# Mutating a minibinder against a SLAP domain-containing protein

The target was a SLAP domain-containing protein from Companilactobacillus keshanensis, possibly just one domain of it. Its site comprised a tyrosine-rich strand, the neighbouring sheet surface and the N-terminal segment.

Target sequence: MIRLQLAPNSDWKNDKKMVLDGVTYYRVSTNAWVKASDVYIYVYNKSKVRVNPDKNTRVIKPTGKLTDRALESSTDWKTDRYATINNEMYYRVSTEGFVKASEVHEYK

Starting binder, 71 residues: MSETEVLAEAILRAIANGLRVVEVGVSNVKDPDKPKFATVFDFDPDFDPNSEENREKVRELAREFLEAIAQ

Folding the sequences together gives this model.
Amino acid sequence: MIRLQLAPNSDWKNDKKMVLDGVTYYRVSTNAWVKASDVYIYVYNKSKVRVNPDKNTRVIKPTGKLTDRALESSTDWKTDRYATINNEMYYRVSTEGFVKASEVHEYK
Amino acid sequence: MSETEVLAEAILRAIANGLRVVEVGVSNVKDPDKPKFATVFDFDPDFDPNSEENREKVRELAREFLEAIAQ
Repeated sequence: MIRLQLAPNSDWKNDKKMVLDGVTYYRVSTNAWVKASDVYIYVYNKSKVRVNPDKNTRVIKPTGKLTDRALESSTDWKTDRYATINNEMYYRVSTEGFVKASEVHEYK
Repeated sequence: MSETEVLAEAILRAIANGLRVVEVGVSNVKDPDKPKFATVFDFDPDFDPNSEENREKVRELAREFLEAIAQ
């Protein structure tokens, strides 16, 4: 049996969205909007990942923008969540740093 | 993959890792410890994440979640 229980933050209502100058916004209350780029969807999961051995993996921000950081191949990193970013799965490896799930492998 | 498929796969991986209670939410990039909202999916102990029927059920849950946050 699967049970769905939505327990949003009491201040969140996303009953509309809009695009203004190419930027997507969600309506979160009667008089409040938030940029879609200020939030990301996550699945909680504490685990460990090892960067695949073939090459380093680039770290991205939750916006999808590449950073100057890369994690060295075959090194191990803690993670506490999956994130969906640009229709791809990522692991969080730091407060704002994410690595593509296809470039690491999870172990525990 | 679509956003629905990516989210569903993340949920299924959490179940495969042994989680039966899976937290899914929307996090603020600047304050990740205070999610904007979150929900909990509670799966039966015998829920098999490799069954195609069950995988489709998780895709339906992911779609419902995404629709809820878009509305």

The binder's first strand paired with target Tyr40, Tyr42 and Tyr44, its first helix lay across target Val43, Tyr82 and Met89, and its second strand ran beside the target's N-terminal segment. All structures and binding changes described here were computational predictions, not experimental observations.

## 1. E64Q

Binder Glu64, in the second helix, had no stable target contact. With glutamine there, predicted binding was essentially unchanged, and the starting design remained the current lead. The binder shifted position, but Gln64 only grazed target Tyr25.

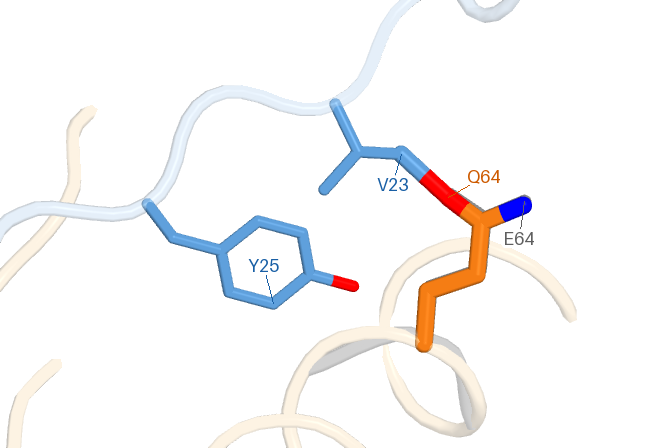
E64Q near target Val23 and Tyr25, with the old binder overlaid on the new pose (old side chain gray, new orange, target blue). These views use one predicted model apiece and draw its polar contacts as dashes; a bond that most other predictions lack is treated as absent in the text.

## 2. E3F/R13A/V26F/S27W

In the binder's first helix, Glu3 brushed target Ile41 and Asn87, while Arg13 engaged target Tyr82, Met89 and Tyr91. In its first strand, Val26 touched target Val39, and Ser27 met target Tyr40, Tyr42 and Arg81. The predicted loss was large. No reliable binding arrangement emerged, so contacts could not explain it.

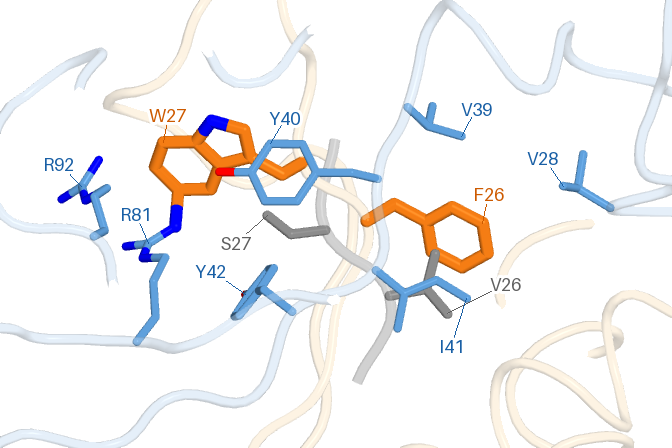
S27W and V26F with target Val39, Tyr40, Tyr42 and Arg81.

## 3. A70E

Binder Ala70, late in the second helix, skimmed target Asp15 and Lys16. The predicted effect was neutral, and the mutation was not kept. Glu70 rested against target Tyr26, apparently to little benefit.

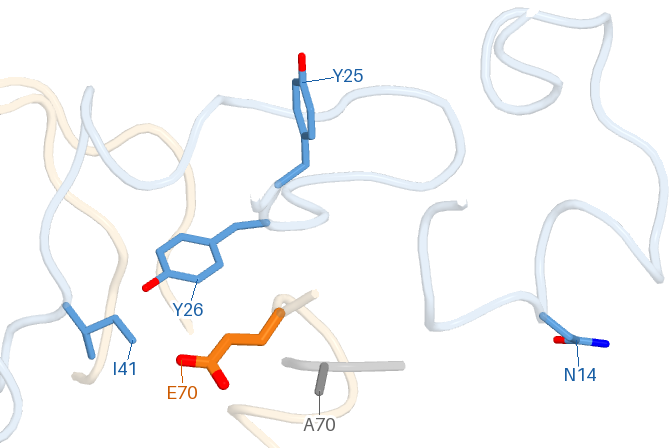
A70E beside target Asn14, Tyr25 and Tyr26.

## 4. E3Q/V6A/F43E/I69Y

Binder Glu3 was peripheral, whereas Val6 nestled among target Thr84, Asn87, Glu88 and Met89. Binder Phe43 and Ile69 touched target Ile2 and Ile41, respectively. Predicted binding was reduced. Ala6 retained only target Thr84, a loss that may have outweighed Glu43's salt bridge to target Arg3 and Tyr69's contacts with target Leu6 and Trp12.

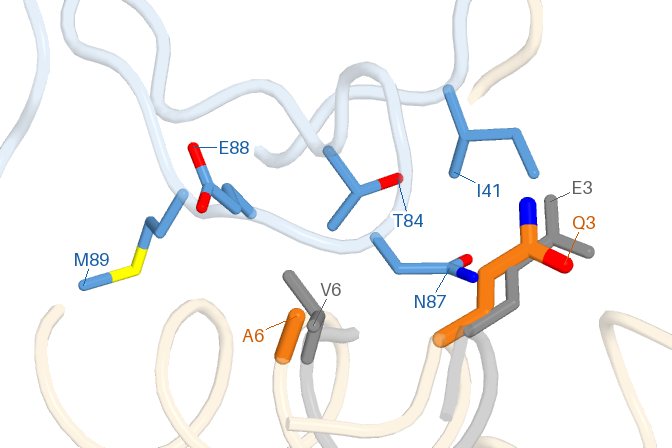
V6A and E3Q with target Thr84, Asn87 and Met89.

## 5. N17R

From the first helix, binder Asn17 hydrogen-bonded to target Asn45, Tyr82 and Glu106. Arginine had a negative predicted effect. It kept the Asn45 bond and formed a salt bridge with Glu106, but the Tyr82 bond disappeared, as did binder Arg13's bond to target Tyr91. The compact amide probably fitted this polar network better.

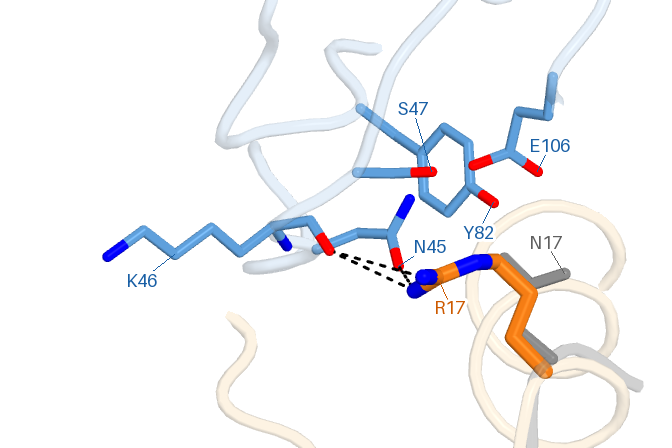
N17R among target Asn45, Ser47, Tyr82 and Glu106.

## 6. R13F

Binder Arg13 lay against target Tyr82 and Met89 and hydrogen-bonded to Tyr91. Predicted binding was sharply reduced. Of those partners, Phe13 kept only Tyr82, suggesting that the site favored both arginine's long aliphatic stem and its polar tip.

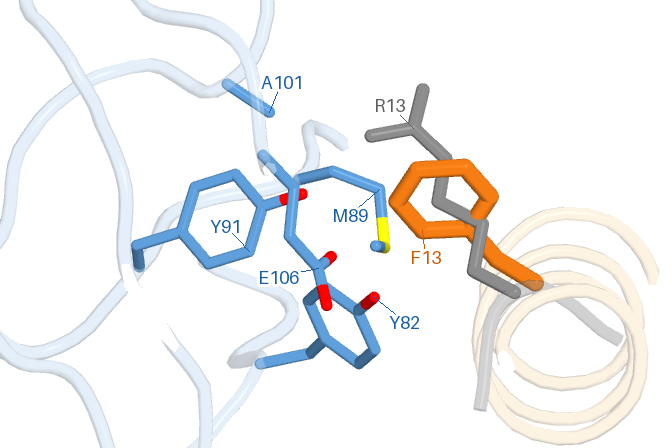
R13F with target Tyr82, Met89 and Tyr91.

## 7. G25Q/S27K/F37D/F41E

Binder Gly25 and Ser27 paired with the backbones of target Tyr42 and Tyr40. In the binder's second strand, Phe37 contacted target Pro8, Asn9 and Trp12, while Phe41 scarcely reached target Arg3. The predicted effect was strongly negative. The model could not place the binder reliably; crowding of the paired strands was one possible cause.

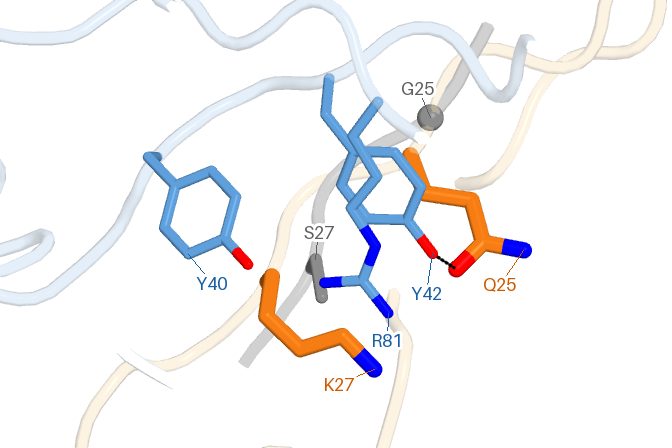
S27K and G25Q beside target Tyr40, Tyr42 and Arg81.

## 8. D44S

Asp44, in a binder loop, touched target Met1 and hydrogen-bonded to its backbone. Serine left predicted binding about the same and was not adopted. Ser44 had no lasting target contact, so this terminal interaction seemed dispensable.

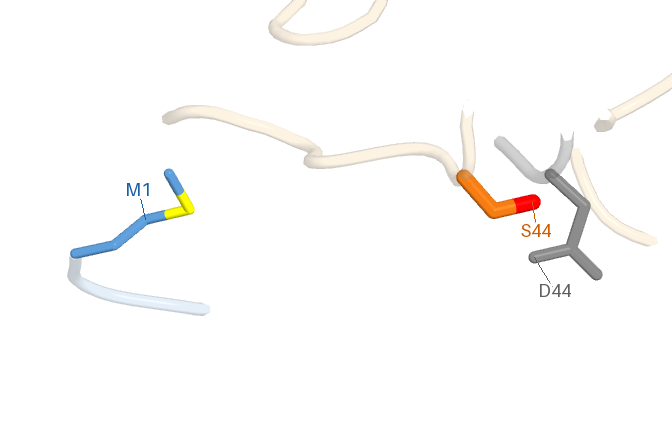
D44S near target Met1.

## 9. N17S/E23H/F37L/T39S

Binder Asn17 held its polar network, Glu23 engaged target Tyr42 and Tyr44, Phe37 met the target loop around Trp12, and Thr39 touched target Leu6. A large predicted loss followed. Ser17 lost the network, His23 kept only backbone pairing, Leu37 reached only target Trp12, and Ser39 made little contact. These losses may have accumulated.

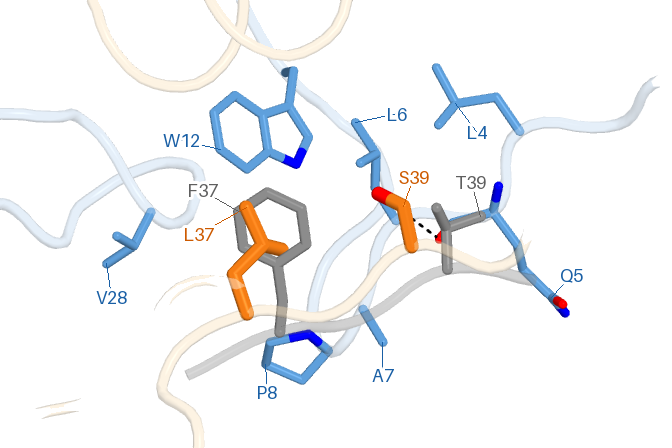
F37L and T39S with target Leu6, Pro8 and Trp12.

## 10. E23S

Binder Glu23, in the first strand, lay against target Tyr42 and Tyr44 and hydrogen-bonded to Tyr42. Shortening it to serine reduced predicted binding. Only its backbone pairing with Tyr44 survived, implying that the glutamate side chain contributed in its own right.

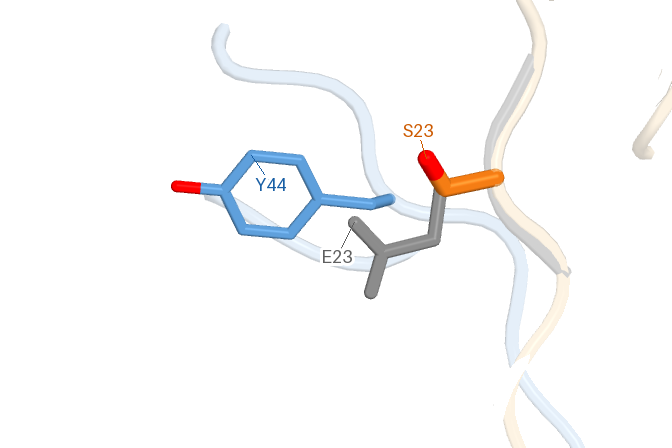
E23S beside target Tyr44, with the old binder overlaid on the new pose.

## 11. F41E

Binder Phe41 made only glancing contact with target Arg3. Predicted binding improved, and this design became the current lead. Glu41 paired with the Arg3 backbone and leaned on target Gln5, while binder Lys30 and Lys36 gained salt bridges to target Asp38 and Asp15. A polar residue may have let the second strand settle against the target's N-terminal segment. In design 7, accompanying mutations had presumably masked this benefit.

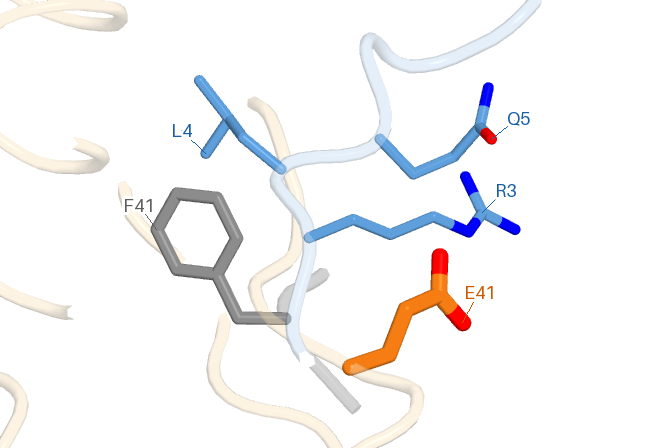
F41E alongside target Arg3, Leu4 and Gln5.

## 12. V6Q/V26L/N28F/E64K

Binder Val6 occupied the patch around target Thr84 and Met89, and Val26 touched target Val39; binder Asn28 and Glu64 were marginal. Against the new lead, the predicted effect was negative. Gln6 bonded to target Asn87's backbone, and Leu26 and Phe28 broadened their contacts. However, the binder moved, separating its Leu7 from target Ile41 and its Arg13 from target Met89, so the helix probably sat less well.

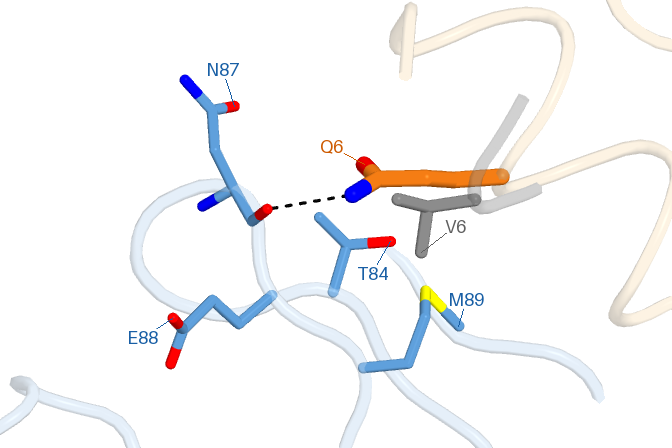
V6Q with target Thr84, Asn87, Glu88 and Met89.

## 13. A10M/V21E/S27G/P35V

Binder Ala10, in the first helix, touched target Val43 and Tyr82. Binder Ser27 lay against target Tyr40 and Tyr42, Pro35 also met that Tyr42, and Val21 had no consistent partner. The combination brought a predicted gain and became the current lead, retaining F41E.

Met10 spread across target Tyr42, Val43, Tyr82, Ala83, Thr84 and Met89. Gly27 kept its backbone pairing, Val35 still met target Tyr42, and Glu21 stayed uninvolved. Fuller hydrophobic packing by methionine was a plausible explanation, although the mutations were not added separately.

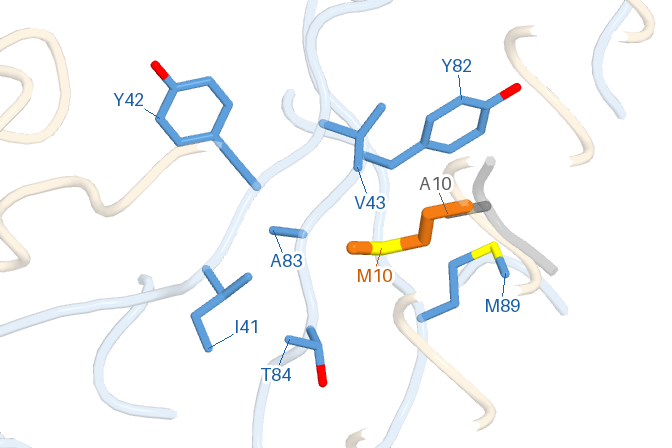
A10M among target Val43, Tyr82, Thr84 and Met89.

## 14. A14H

Binder Ala14, in the first helix, lightly contacted target Val43, Tyr44, Asn45 and Tyr82. Histidine produced a predicted loss. It hydrogen-bonded to Asn45 and the Tyr44 backbone, but binder Asn17 lost its bond to target Tyr82. The added bulk may have disturbed that network.

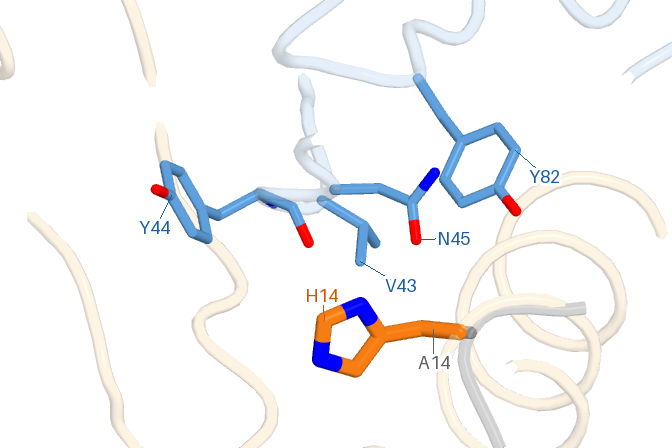
A14H near target Tyr44, Asn45 and Tyr82.

## 15. M10I

Binder Met10 covered the patch between target Tyr42 and Met89. With isoleucine, predicted binding was reduced. Ile10 retained target Val43, Tyr82, Ala83 and Met89 but missed Tyr42 and Thr84, suggesting that reach and flexibility mattered beyond hydrophobicity.

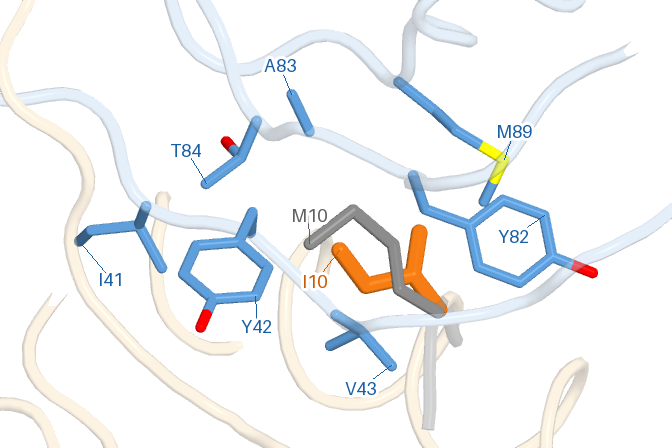
M10I with target Tyr42, Val43, Tyr82 and Thr84.

## 16. R13A/V26F/G27W/A68K

Binder Arg13 engaged target Tyr82, Met89 and Tyr91, while binder Val26, Gly27 and Ala68 met target Val39, Tyr40 and Trp12, respectively. Predicted binding was greatly reduced. The new aromatic rings found extra contacts in a shifted pose, but Ala13 kept only target Tyr82, and Lys68 lost target Trp12. Removing arginine probably contributed, as design 6 suggested.

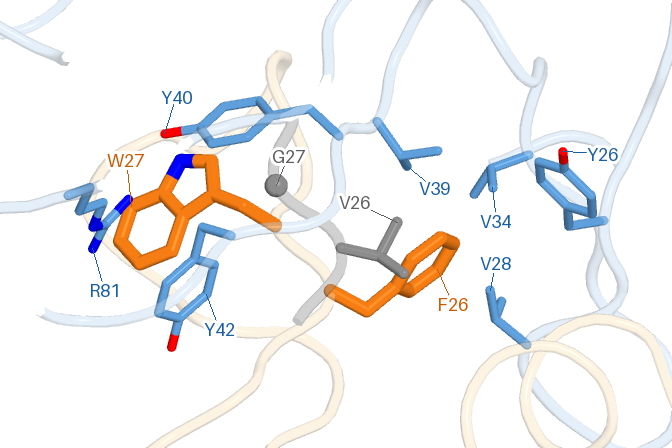
G27W and V26F with target Tyr26, Val39, Tyr40 and Tyr42.

## 17. E9S/E23I/V35W/E64Y

Binder Glu9 touched target Met89, binder Glu23 and Val35 both contacted target Tyr42, and binder Glu64 grazed target Leu4. The result was a predicted loss. Ile23 met target Met18 and Tyr44, Trp35 turned to target Thr24 and Tyr25, and Ser9 and Tyr64 made little or no contact. Abandoning target Tyr42 was a likely cost, consistent with E23S.

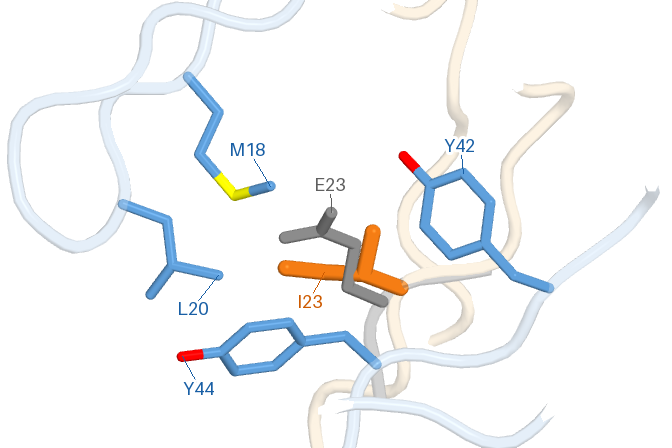
E23I beside target Met18, Tyr42 and Tyr44.

## 18. V6Q

In the current lead, binder Val6 sat against target Thr84, Glu88 and Met89. Glutamine alone had a strongly negative predicted effect. It gained hydrogen bonds to target Asn87 but left Glu88 and Met89, and binder Met10 lost target Tyr42. Polar bonds apparently could not replace valine's snug nonpolar fit.

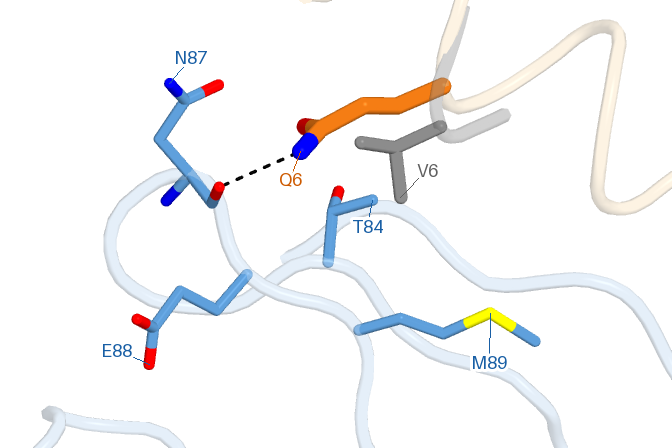
V6Q among target Thr84, Asn87, Glu88 and Met89.

## What the predictions favored

The best was design 13, carrying A10M/V21E/S27G/P35V/F41E, with a confidently modelled interface and predicted binding greatly improved over the start.

Final sequence: MSETEVLAEMILRAIANGLREVEVGVGNVKDPDKVKFATVEDFDPDFDPNSEENREKVRELAREFLEAIAQ

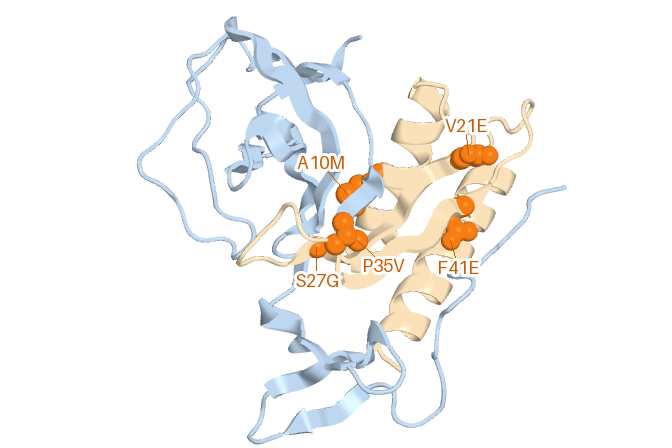
The final complex, with the target pale blue, the binder pale orange and the mutated side chains as orange spheres.

On the binder's first helix, the predictions favored compact, nonpolar valine at 6 and long, flexible methionine at 10 over target Thr84 and Met89. Further along, they favored arginine at 13 reaching target Tyr91, small alanine at 14, and asparagine at 17 linking target Asn45, Tyr82 and Glu106.

In the binder's strands, they favored backbone pairing through positions 23, 25 and 27, with glutamate at 23 against target Tyr42 and Tyr44, and glutamate at 41 beside the target's N-terminal segment. Larger residues at 25 to 27 and replacements for Phe37 looked unfavorable, though they were tried only in combinations. Above all, the predictions argued against trading the helix's close fit for new polar bonds, as happened with glutamine at 6, histidine at 14 and arginine at 17.